The target is ribosome-binding factor A from Blattabacterium, or possibly one domain of it. The site spans a helical face, neighbouring strands and the loop that connects them, and the binder is a nanobody.

Target sequence: MDSIKNKKISSIFYTEIAEILHQEFNNENREGFLITLTKVCINPDMTFIKGYISIYPFIKENIFKKIRSKSGFYRKLLSKKLRYRVKKIPKLDFRLENSFSRKHLIE

Starting nanobody: QLQLVESGGGLVQAGGSLRLSCTASGSGSMMGWFRQGPGKEREFVAVIIVSNGNTYYVDSVKGRFTISRDNAKNTLYLQMNSLKSEDTAVYYCAASLRYNIYNMDYWGKGTRVTVSS

In silico complex, binder last:
Amino acid sequence: MDSIKNKKISSIFYTEIAEILHQEFNNENREGFLITLTKVCINPDMTFIKGYISIYPFIKENIFKKIRSKSGFYRKLLSKKLRYRVKKIPKLDFRLENSFSRKHLIE
Amino acid sequence: QLQLVESGGGLVQAGGSLRLSCTASGSGSMMGWFRQGPGKEREFVAVIIVSNGNTYYVDSVKGRFTISRDNAKNTLYLQMNSLKSEDTAVYYCAASLRYNIYNMDYWGKGTRVTVSS
């Protein structure tokens, strides 16, 4: 078990996934909402990455669904960015982060 | 490493204005202001995306506070108008390389703002 190697790999994926999400939402002109990748979790055999998402100021199901539906596209972008830095690009999916206060949600 | 130094805090009466400044040794991808009031957790106030100038505010300060940045001077500003007693806090400049308002990468030491009635 190499926890230092796992932390280094997690940091690489976190950084690149965060940048991909930022650029994709600028390109789609989603003014008024800030998409935050709060953390990533990678399973030990590197088959899956879960990205945890918060949306400020309001969580919108349609925005989250769009992020999930594009996970294959984001994996392809990630593969191009990392093809000489890591051996394997895990499958990518997303979950909503619940550590953020729900008081910012529109009712 | 990015160094951030705040200034401009002070004592002001309710309804008044203050302008906070933050000089930075470089640039983050997102820069912002956070505050911590007496007995409270640090909270998000405002951020600006350096590349496109987009701004985001906590609801309690919208219409009263304005975040801005002078790219040439690497200086971040917070113009605070119509100040209220609940705005009393230590204000922190912060920067993120990864657009994460919940875990900013660099922090200043803070500048105190006290709003008296």

All structures and binding outcomes here come from computational prediction, not measurement. Residues are numbered sequentially along each chain, not by an antibody convention. Each trial makes a substitution in the template, the best design so far, and is judged against it.

## Trial 1: Y56I

Would you expect Y56I to destabilise the binder–target complex? No, predicted stability stays about the same, and the template is unchanged. Binder Y56, beside CDR2, lies against target G32, F33 and L34. Isoleucine gives up F33 but reaches the target's own Y56, while binder N52 gains a hydrogen bond to the target N27 backbone, apparently an even trade.

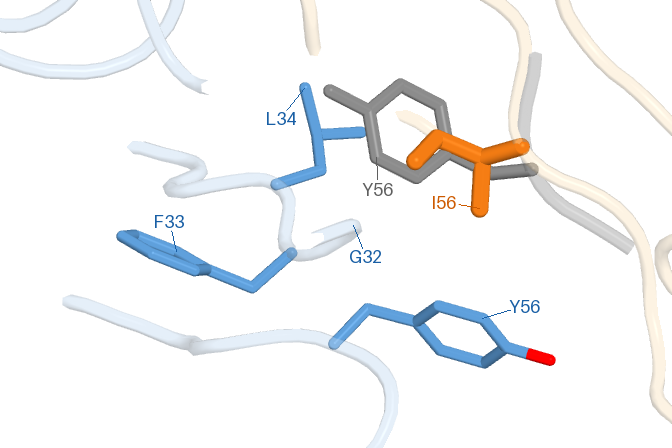
Y56I, with the old side chain in gray, the new in orange, and target G32, F33, L34 and Y56 in blue. Here and below, any dashes link polar atoms that lie close in one sampled model; the text counts only contacts that most of the models share.

## Trial 2: S51D

Suppose S51D is introduced into the binder: what happens to binding? It is predicted to improve, and S51D enters the template. This CDR2 serine only grazes target H22, whereas aspartate hydrogen-bonds to it. A carboxylate plausibly makes a better partner for the helical histidine, even though binder I49 loses its close fit there.

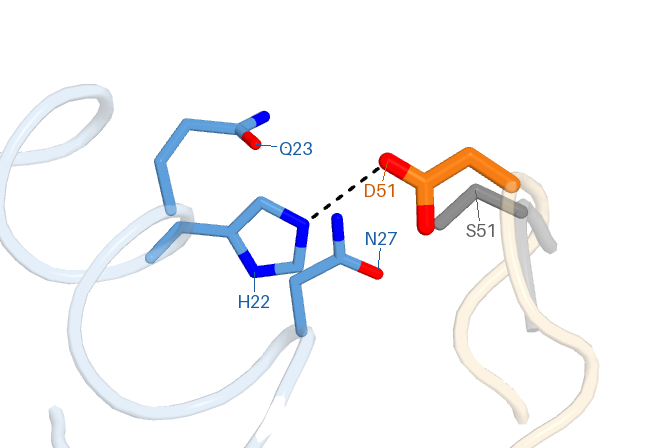
S51D with target H22, Q23 and N27.

## Trial 3: I49Q

Is binding gained or reduced with I49Q? Neither, by prediction, so isoleucine stays. At the start of CDR2, I49 now only brushes target H22 and L34. Glutamine sits closer against H22, and binder Y99 meets target E19, but the added contact brings no evident benefit.

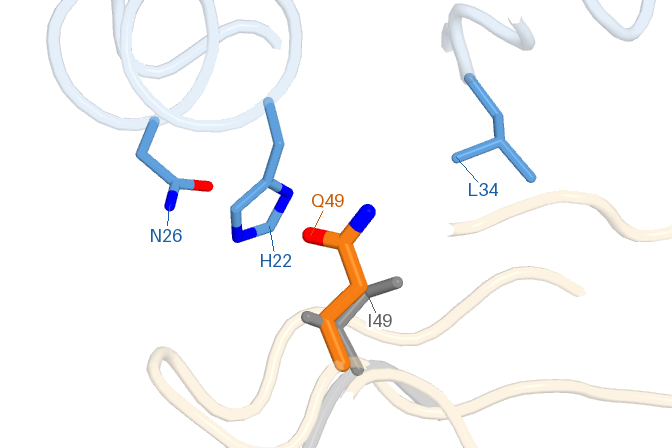
I49Q with target H22, N26 and L34.

## Trial 4: Y56S

Is this binder improved by Y56S? It appears not; predicted binding worsens, and tyrosine stays. Serine hydrogen-bonds to the target G32 backbone but abandons F33 and L34, and binder Y57 loses its backbone hydrogen bond to target Y56. Since isoleucine is tolerated, hydrophobic bulk seems to be what this patch needs.

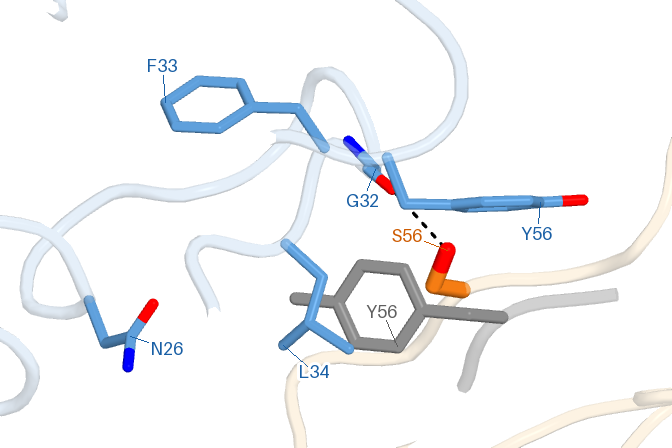
Y56S with target G32, F33, L34 and Y56.

## Trial 5: Y99T

Would you expect Y99T to destabilise the complex? Yes, a large destabilisation is predicted, and the template keeps tyrosine. In CDR3, Y99 both rests against target H22 and hydrogen-bonds to it. The threonine variant cannot be placed reliably on the target, perhaps because a short side chain cannot replace the ring's reach and surface.

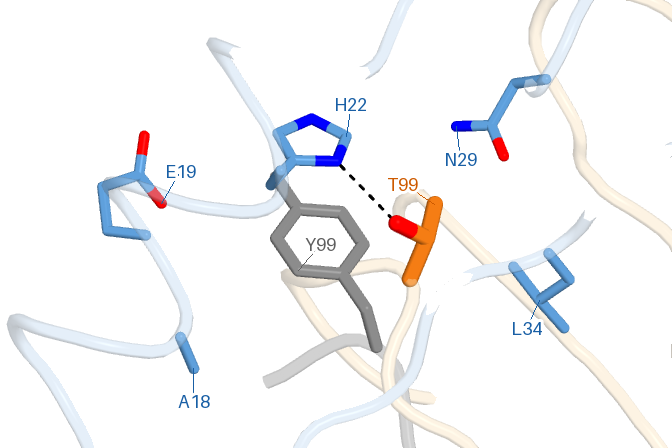
Y99T with target A18, E19 and H22.

## Trial 6: I49S

What happens to binding if I49S is introduced? It is expected to weaken, so the substitution is dropped. Serine retains only a faint touch on target H22. Binder M30 and Y99 gain contacts, but binder Y56 loosens from target G32 and F33, and binder I101 from target Y56. I49 may therefore matter mainly as support for its neighbours.

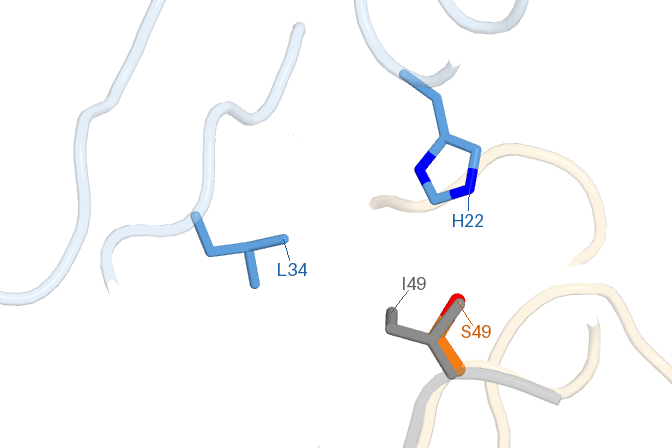
I49S with target H22 and L34.

## Trial 7: I101L

Is binding gained or reduced with I101L? Gained, according to the prediction, and I101L joins S51D in the template. This CDR3 isoleucine leans on target Y56. Leucine keeps that contact, reaches target L34 and makes a backbone hydrogen bond to target T36, while binder Y56 also meets target Y56. Branching farther from the backbone may let leucine settle better against the strands.

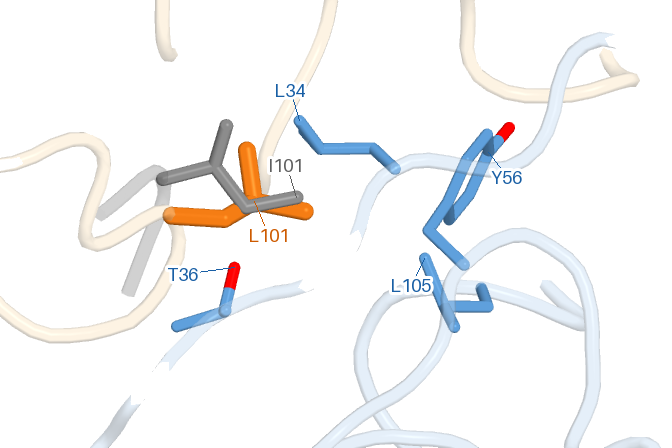
I101L with target L34, T36 and Y56.

## Trial 8: R98N

Is this binder improved by R98N? It appears so; computed binding strengthens, and R98N is carried forward. The CDR3 arginine lies along target Y14 and T15, whereas asparagine touches only Y14. The contact between binder Y56 and target Y56 also disappears. These losses do not explain the gain, though a compact, neutral residue may suit this helical surface better.

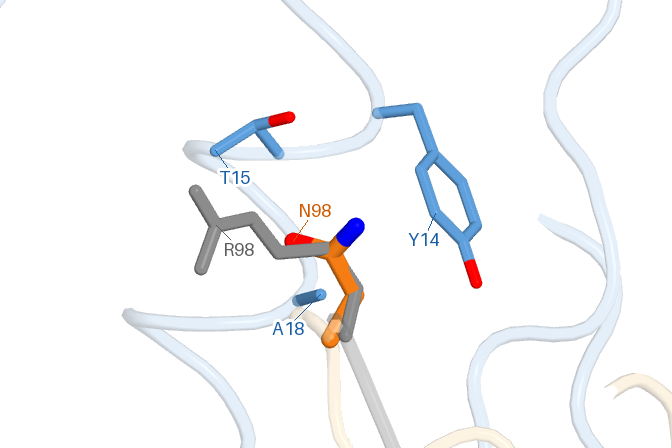
R98N with target Y14, T15 and A18.

## Trial 9: I49Y

Would you expect I49Y to destabilise the complex? No, modelled stability is about the same, and the template stands. Tyrosine presses against target H22 and L34, which isoleucine merely skims, and binder D51 and Y99 add packing. However, hydrogen bonds from binder N52, Y57 and Y99 to target N27, Y56 and T36, respectively, are lost, possibly cancelling the benefit.

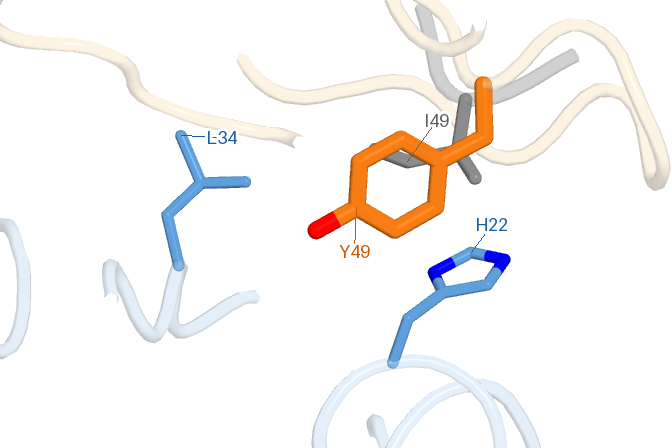
I49Y with target H22 and L34.

## Trial 10: Y99N

Suppose Y99N is introduced: how does binding respond? It is predicted to weaken sharply, so Y99 remains. In this template, the tyrosine lies against target H22, hydrogen-bonds to E19 and H22, and has a backbone hydrogen bond to T36. Asparagine, like threonine, yields no dependable binding arrangement, suggesting that polarity without the ring is insufficient.

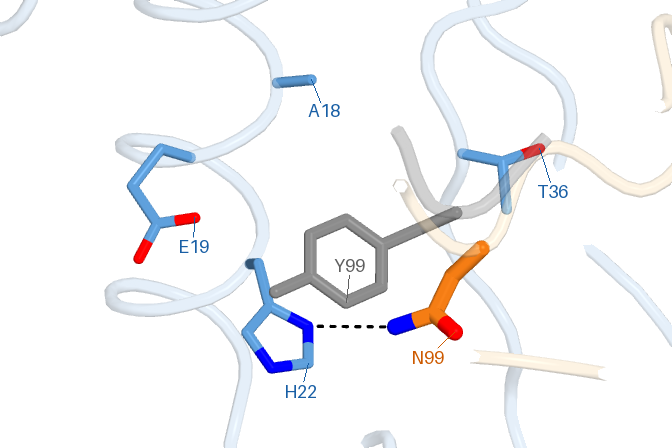
Y99N with target E19, H22 and T36.

## Trial 11: N98K

Is binding gained or reduced with N98K? Predicted binding is greatly reduced, and asparagine stays. Both residues contact target Y14, and the loss of binder Y99's hydrogen bond to target E19 hardly explains so large a drop. As asparagine also outperforms arginine, long, positively charged side chains seem ill suited here.

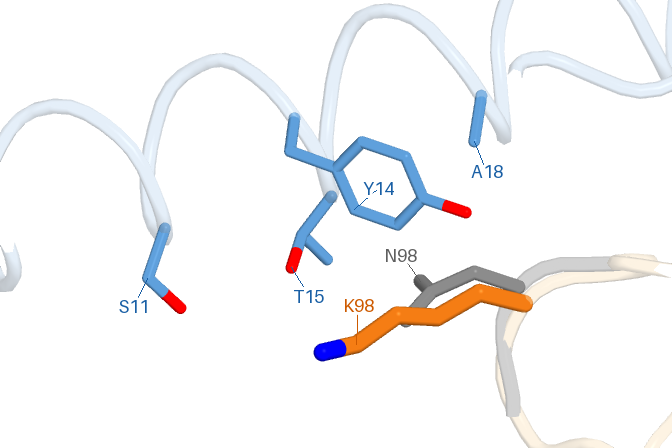
N98K with target S11, Y14, T15 and A18.

## Trial 12: Y102S

Is this binder improved by Y102S? Apparently not; modelled binding worsens, and tyrosine is retained. Y102, in CDR3, covers target strand residues T36 and S54 and hydrogen-bonds to S54. Serine makes only glancing contact, presumably because it is too short to cover that surface or deliver its hydroxyl.

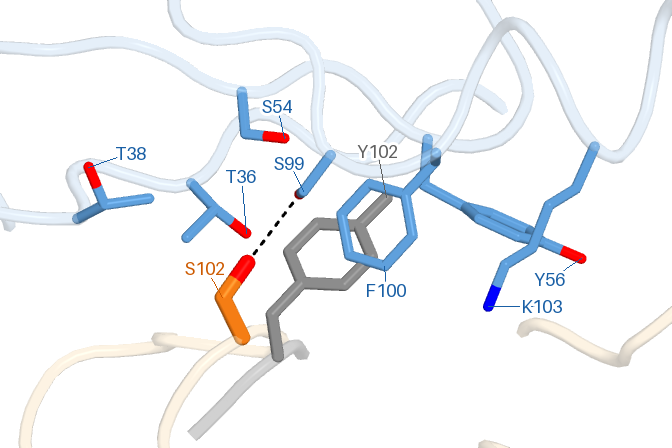
Y102S with target T36, T38, S54 and F100.

## Trial 13: S29K

Would you expect S29K to destabilise the complex? No, computed stability hardly moves, and serine stays. S29, in CDR1, has no consistent target contact. Lysine forms a salt bridge with target E19, which binder Y99 also now rests against. The cost of drawing charged groups away from water may offset their attraction.

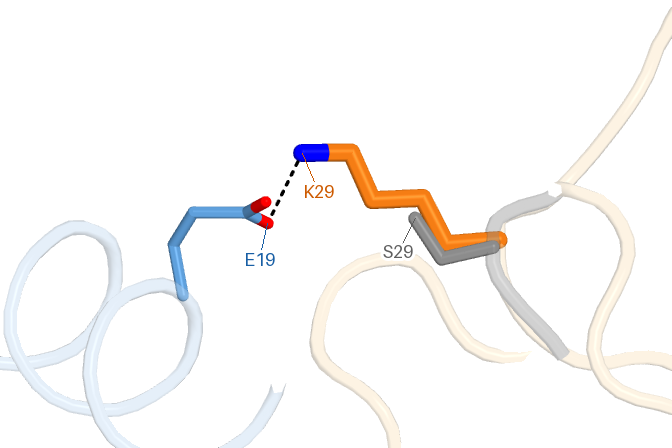
S29K with target E19.

## Trial 14: I49R

Suppose the binder carries I49R: what happens to binding? It is expected to weaken severely, so the template keeps isoleucine. The light contacts with target H22 and L34 give way to a complex too uncertain to interpret. Because bulky tyrosine and polar glutamine are tolerated, arginine's charge is a plausible cause.

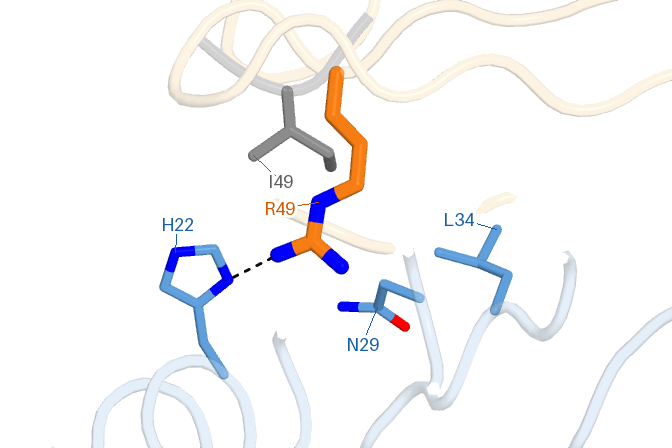
I49R with target H22, N29 and L34.

## Trial 15: N52G

Is binding gained or reduced with N52G? Neither; it is predicted to stay much the same, and N52 is kept. Glycine removes this CDR2 residue's hydrogen bonds to target N27 and the N26 backbone, while binder M30 gains contact with target L34. Either those bonds contribute little or the new packing compensates.

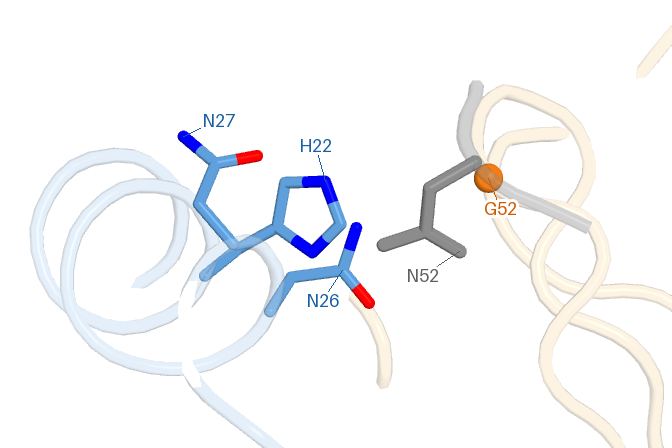
N52G with target H22, N26 and N27.

## Trial 16: I49V

Is this binder improved by I49V? It appears not; predicted binding is essentially unchanged, and the template stands. Valine skims target H22 and L34 as isoleucine does, and binder M30 gains contact with L34. The smaller branched side chain probably preserves support that serine cannot give.

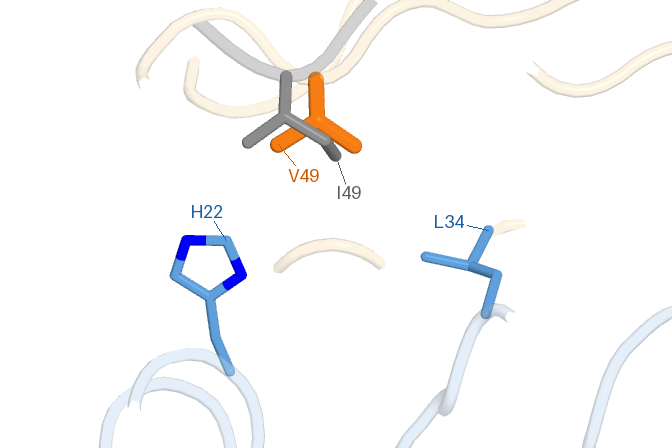
I49V with target H22 and L34.

## The resulting design

The best design overall is S51D/R98N/I101L. It is predicted to bind far better than the starting nanobody, and its interface is modelled with confidence.

Final sequence: QLQLVESGGGLVQAGGSLRLSCTASGSGSMMGWFRQGPGKEREFVAVIIVDNGNTYYVDSVKGRFTISRDNAKNTLYLQMNSLKSEDTAVYYCAASLNYNLYNMDYWGKGTRVTVSS

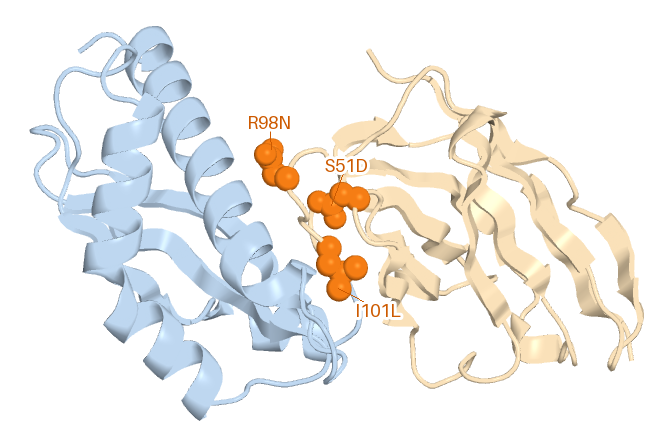
The final complex, with the target in pale blue, the binder in pale orange and the side chains of S51D/R98N/I101L as orange spheres.

## What this target wants

On the helical face, the predictions favor engaging target H22 with both an aspartate at binder position 51 and a tyrosine at 99, which also reaches target E19. Beside target Y14, they favor compact, neutral asparagine at binder position 98.

Across the strands and loop, they favor broad hydrophobic contact backed by hydrogen bonds. Binder L101 fits against target L34 and Y56, binder Y102 covers target T36 and S54, and either tyrosine or isoleucine at binder position 56 serves for target G32 and L34.

The predictions argue against small polar replacements for binder Y56, Y99 and Y102, positive side chains at 98, and serine or arginine at the otherwise tolerant position 49. Adding a salt bridge at binder position 29 or removing hydrogen bonds at 52 makes little computed difference, so a visible contact alone is a poor guide to predicted affinity.